# Reading the interface of a MarR regulator and its minibinder

A lone tryptophan sits among acidic residues on a helix of the target, a MarR-family DNA-binding transcriptional regulator from Micrococcaceae. An 86-residue minibinder is modelled against this site, making most of its contacts through its fourth helix.

Target sequence: MNKGIATRSLYPLFSELTRLETELWDGLDNTLRKEYGLPMSRFEPMAVMDRLGACRVLDVATALAISVGGTSKLIDRIEKSGYCRRRNNPDDRRSSLIELTAEGRTILERARRTVDAELELRLAPAMSQQGAEELMELLRRLRDVSPMAAVGRSS

Starting binder: GIIEEAEALLRRVAASPEKPSKEDRAELKRIVLGSSPEQVKEIADLFNYFFENVDDSPDNEAGLDNLLDLVRVFMLYAWFVLSVNQ

Backbone model:
Amino acid sequence: MNKGIATRSLYPLFSELTRLETELWDGLDNTLRKEYGLPMSRFEPMAVMDRLGACRVLDVATALAISVGGTSKLIDRIEKSGYCRRRNNPDDRRSSLIELTAEGRTILERARRTVDAELELRLAPAMSQQGAEELMELLRRLRDVSPMAAVGRSS
Amino acid sequence: GIIEEAEALLRRVAASPEKPSKEDRAELKRIVLGSSPEQVKEIADLFNYFFENVDDSPDNEAGLDNLLDLVRVFMLYAWFVLSVNQ
């Protein structure tokens, strides 16, 4: 039987969500910076590039829900570190394709293992497998109805 | 006003060599929770402005990373304001 959430109780839910996200981000960011010199802000776009393969700036910007201009600057910094490269797009000469370099894939693979280990340490003691599946499903539903997707696309 | 406070916060964070502090995040929380839906959109426009105009000099390697740190928190507070209050 499904139980609805009373609207007047949503702030405690929001408060817990915000605290958890901030603590996880901060912990992962500190660890990645210490181990690899790699801020979370660079780990995430590299993970997107790995997932998408050769892709456009727009594809990365869409995945991160940030502007194309800001994404382009972020990609430039990742490229300067040697972790990705731009090449000509054979299907559209006005855009370039972005892909990880061999060095970028190597550091991403190491960083991903570290992220997985830290998430296991932080989350597994408090979360059953069924609980994690239920939470993921709820979060996906919440994201589907979020007005933030509209804010990022329809200025 | 609240938009001026947001701009000051983002400018300070974009220029800082240090990642955003808990105080910076608390300030962002207060600003967004005190904002109307229209003001939330204006703050989103400020984030986009700073993303596109962040100083690329060697002296400011951290600025873009710092803005990206804060934008994730902004999105959560904005979601709350836009979803729960509208």

Every structure and binding outcome here is a computer prediction, not a measurement. Each candidate is built on the best design so far, called the template, and compared with it.

## The aromatic patch and the Ile66 loop

Q: In helix 4, the binder's Phe80 rests against the target's Tyr11 and Phe14. What does Phe80→Glu do?

A: It brings a large predicted loss, and the template stands. The model cannot place this candidate reliably, so there are no new contacts to read. A charged carboxylate is probably a poor substitute for a ring on this aromatic surface.

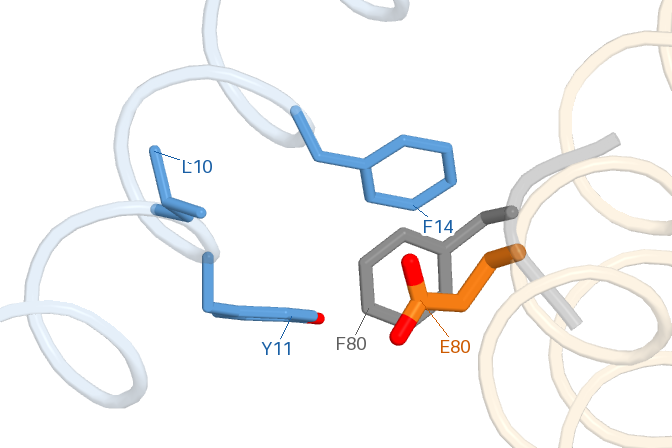
Phe80→Glu beside target Tyr11 and Phe14, with the old side chain in gray, the new one in orange and target residues in blue. Throughout, dashed lines are the polar contacts of just the one model drawn; the text goes by what most predictions agree on, which may be fewer bonds.

Q: Binder Val71, also in helix 4, has no consistent partner on the target. How does Val71→Phe fare?

A: It comes out ahead in the prediction and becomes the template. Phe71 lies against the target's Ile66, suggesting that the larger side chain reaches nonpolar surface that valine misses. Binder Asn48 also gains a hydrogen bond to the backbone of target Ser67, though some contacts elsewhere lapse.

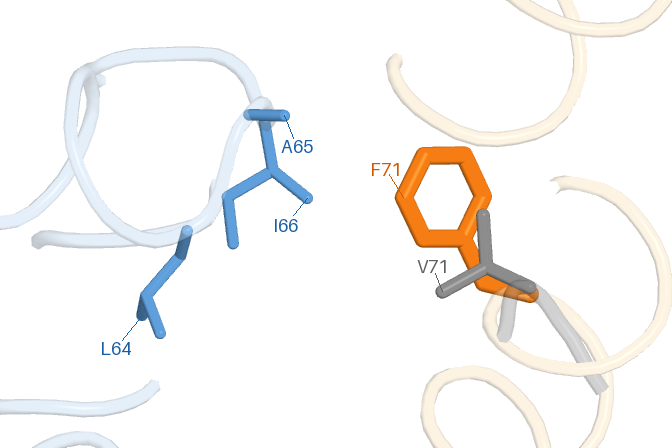
Val71→Phe with target Leu64, Ala65 and Ile66.

## Around Ser41 and Arg42

Q: The binder's Asp65, in helix 4, touches target Pro39, hydrogen-bonds to Ser41 and forms a salt bridge with Arg42. What follows from Asp65→Gly?

A: The edit is predicted to weaken binding greatly and is dropped. Glycine only grazes Ser41. Losing the hydrogen bond and salt bridge is the likely cause, and glycine's flexibility may also loosen the helix.

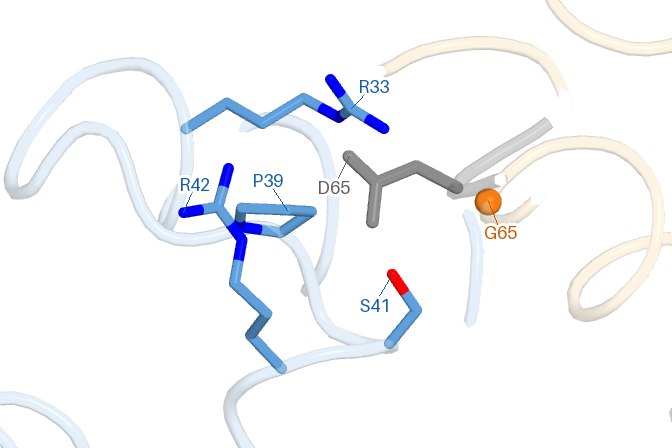
Asp65→Gly with target Pro39, Ser41 and Arg42.

Q: Asp65→Glu offers those same partners the same charge on a longer side chain. How does it compare?

A: This candidate comes out behind in the prediction, so Asp65 stays. Glutamate keeps the Pro39 contact and the Arg42 salt bridge but loses the hydrogen bond to Ser41. Charge may explain why it suffers less than glycine, while aspartate's shorter reach seems to suit both polar partners at once.

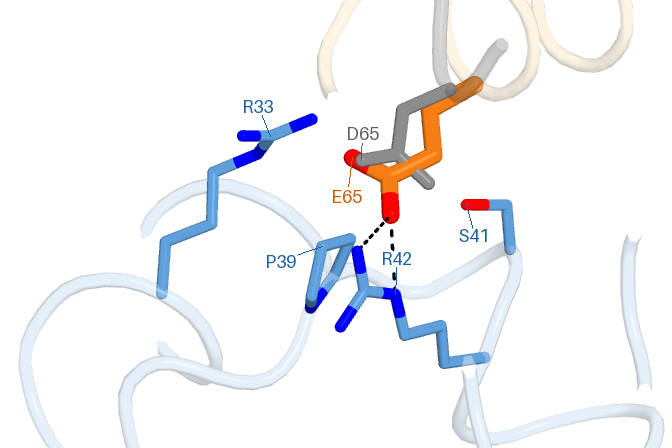
Asp65→Glu with target Pro39, Ser41 and Arg42.

## The Ala65 loop and the helix beyond

Q: Ala44, in binder helix 3, makes no lasting contact with the target. What is the effect of Ala44→Lys?

A: The predicted effect is positive, and Lys44 joins the template. The lysine only brushes target Ala65, while binder Ser83 gains a contact with target Pro147. These modest changes do not clearly explain the gain.

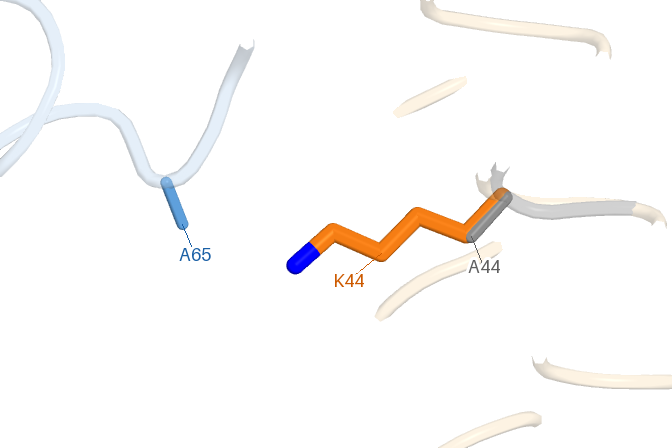
Ala44→Lys near target Ala65.

Q: In helix 4, binder Leu64 lies against target Lys73, Leu74 and Arg77, and Phe71 against Ile66. What happens with Leu64→Met and Phe71→His together?

A: The prediction is essentially unchanged, and neither edit is kept. Both new side chains retain the old partners. The positions may tolerate other residues of similar bulk, although opposing effects could be cancelling.

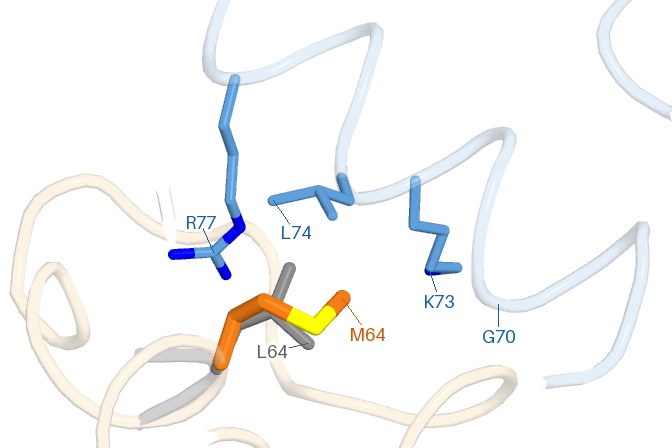
Leu64→Met with target Lys73, Leu74 and Arg77.

## Nonpolar surfaces at Phe14 and Ile66

Q: Binder Val73, in helix 4, has no regular target contact, while Phe80 meets target Tyr11 and Phe14. How does a candidate with Val73→Leu and Phe80→Tyr do?

A: It is more likely to bind, by the model, and both edits carry forward. Leu73 skims target Glu21 and Thr22, and Tyr80 keeps the aromatic partners. Elsewhere, binder Lys44 gains a hydrogen bond to the backbone of target Ala65, and binder Ala78 meets target Met148. Leucine favors helices more than valine does, and tyrosine preserves the ring, but neither edit can be credited alone.

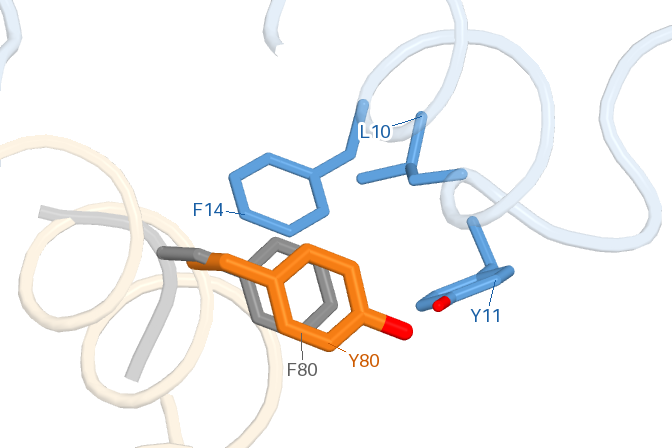
Phe80→Tyr with target Leu10, Tyr11 and Phe14.

Q: From helix 3, the binder's Phe51 leans on target Ile66. What does Phe51→Met change?

A: Predicted binding stays about level, and the template keeps Phe51. Methionine also reaches Ile66, so this contact appears to need nonpolar bulk more than a ring.

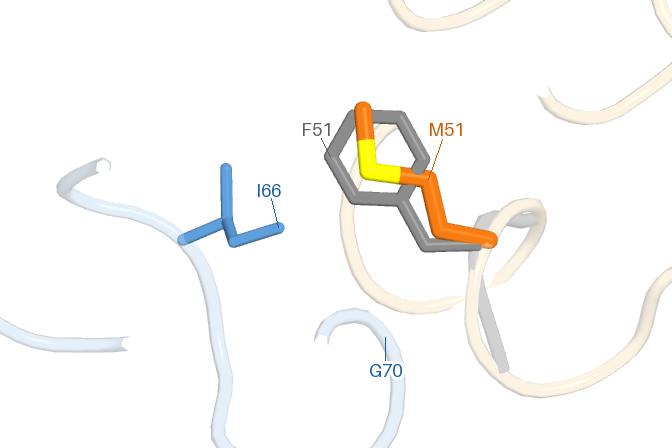
Phe51→Met with target Ile66 and Gly70.

## Polar contacts at the target's tail and Arg42

Q: Binder Lys44 now hydrogen-bonds to the backbone of target Ala65, Val151 and Gly152, and rests on Val151. Binder Asp65 engages Pro39, Ser41 and Arg42. What comes of Lys44→Val with Asp65→Tyr?

A: The predicted effect is strongly negative, and both are discarded. Val44 still touches Val151, but its side chain cannot form hydrogen bonds. Tyr65 lies against Pro39, Ser41 and Arg42 and hydrogen-bonds to Arg42, yet lacks aspartate's salt bridge and its bond to Ser41. The polar losses at either position could be responsible.

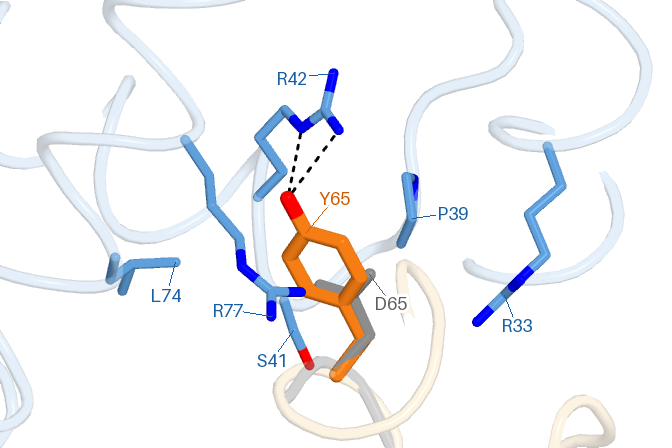
Asp65→Tyr with target Pro39, Ser41, Arg42 and their neighbours.

Q: Binder Lys44 spans the target's Ala65 loop and its tail at Val151 and Gly152. How does Lys44→His fare?

A: The model rates it about even, so lysine remains. Histidine keeps the backbone bond to Ala65 and the packing against Val151 without hydrogen-bonding to the tail. Those tail bonds therefore seem dispensable.

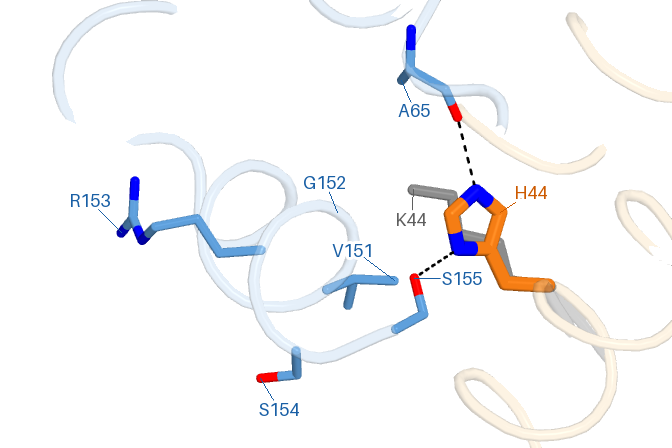
Lys44→His with target Ala65 and the tail from Val151 to Ser155.

## The far end of helix 4

Q: The binder's Tyr80 sits against target Tyr11 and Phe14. What does Tyr80→Ile do?

A: The candidate is less likely to bind, by the model, and Tyr80 is retained. Isoleucine touches Phe14 but no longer Tyr11. Being nonpolar seems insufficient here: phenylalanine and tyrosine cover both target rings, and the shorter, branched side chain does not.

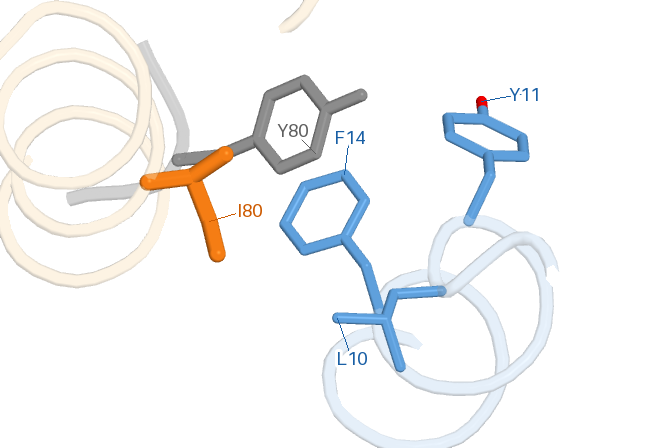
Tyr80→Ile with target Leu10, Tyr11 and Phe14.

Q: Binder Ala78 contacts the target's Met148. What is the result of Ala78→Met?

A: There is no clear predicted gain or loss, and alanine stays. Met78 meets the same partner, while binder Leu82 loses touch with target Val151. The added bulk may merely redistribute the packing.

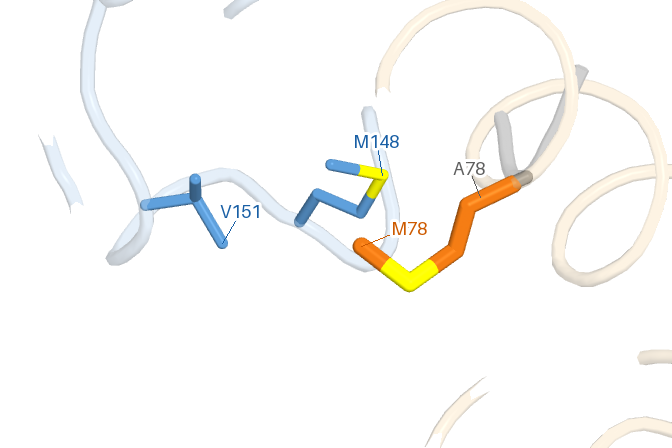
Ala78→Met with target Met148 and Val151.

Q: Binder Leu82 nestles among target Pro147, Met148 and Val151, and Asp65 still engages Pro39, Ser41 and Arg42. How do Asp65→Glu and Leu82→Val fare together?

A: They come out far behind in the prediction, leaving the template as it is. Glu65 again keeps the salt bridge but loses Ser41, and Val82 finds no stable partner. Glutamate alone costs less on an earlier template, which hints that shortening Leu82 adds to the damage, though that edit is never tested separately.

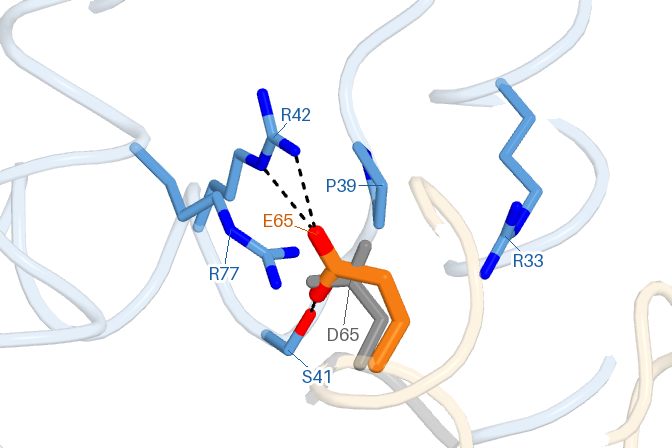
Asp65→Glu with target Pro39, Ser41, Arg42 and Arg77.

## The acidic face around Trp25

Q: In helix 2, binder Arg25 forms a salt bridge with target Asp26. What does Arg25→Lys do?

A: The prediction hardly moves, and Arg25 is kept. Lysine makes the same salt bridge, and binder Arg72 now pairs with Asp26 too. Either positive side chain appears to serve.

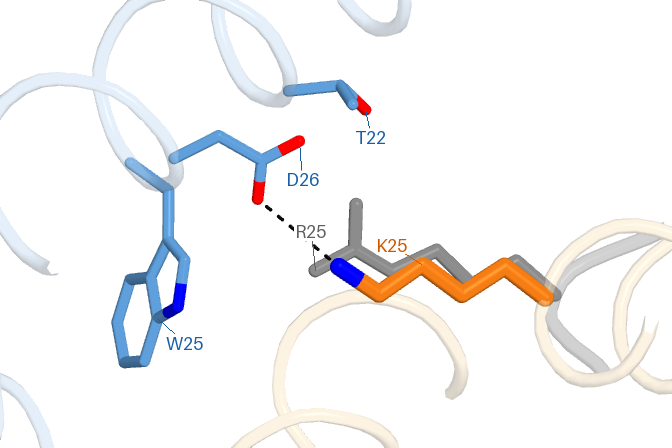
Binder Arg25→Lys with target Thr22, Trp25 and Asp26.

Q: Binder Arg72, in helix 4, lies along target Trp25 and Glu21 and forms a salt bridge with the latter. What follows from Arg72→Met?

A: A large predicted loss follows, and the edit is rejected. Methionine still touches Trp25 but gives up Glu21 entirely. Arginine probably suits this spot because it can both cover the tryptophan and pair with the neighbouring acid.

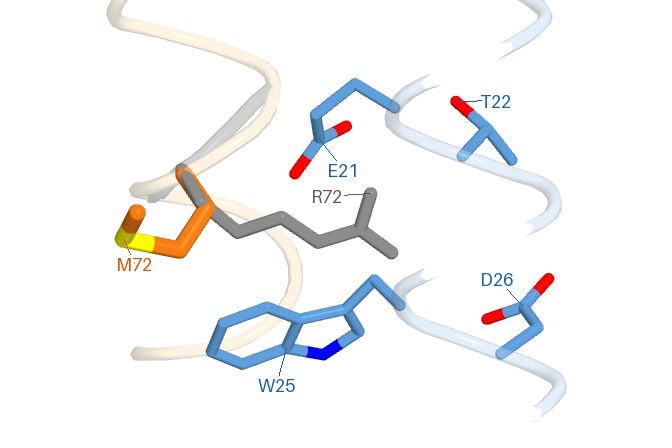
Arg72→Met with target Glu21, Trp25 and Asp26.

## The whole interface

The best design carries Ala44→Lys, Val71→Phe, Val73→Leu and Phe80→Tyr. It comes out far ahead of the start in the prediction, and its interface is modelled with confidence.

Final binder: GIIEEAEALLRRVAASPEKPSKEDRAELKRIVLGSSPEQVKEIKDLFNYFFENVDDSPDNEAGLDNLLDLFRLFMLYAWYVLSVNQ

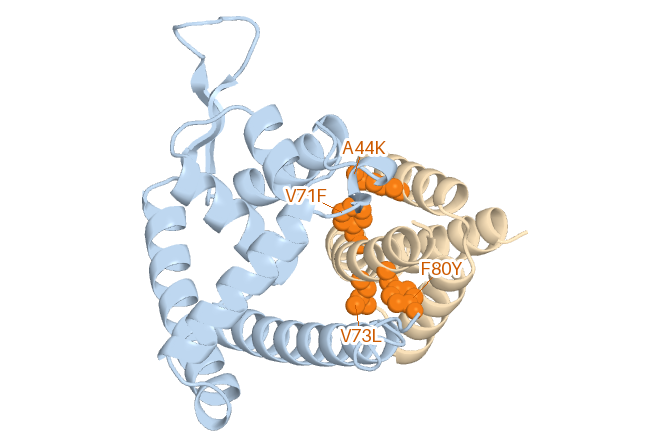
The final complex, with the target in pale blue, the binder in pale orange and side chains that differ from the start as orange spheres.

The predictions favor a binder anchored along helix 4. Position 65 does best with aspartate, which engages both Ser41 and Arg42 of the target. Position 72 favors arginine against target Glu21 and Trp25, and position 80 an aromatic ring spanning target Tyr11 and Phe14.

Around these anchors, the model prefers a ring to valine at binder position 71, within reach of target Ile66, and lysine or histidine at 44, near the backbone of target Ala65. Binder Leu73 belongs to a favorable pair of edits, and Leu82 is probably worth keeping. The binder seems more tolerant at 25, where lysine serves, and at 51, 78 and perhaps 64, where methionine does.

The edits to avoid, by these predictions, are removing or lengthening the side chain at 65, trading the charge at 72 for nonpolar contact alone, and replacing the ring at 80 with an acid or a shorter, branched side chain.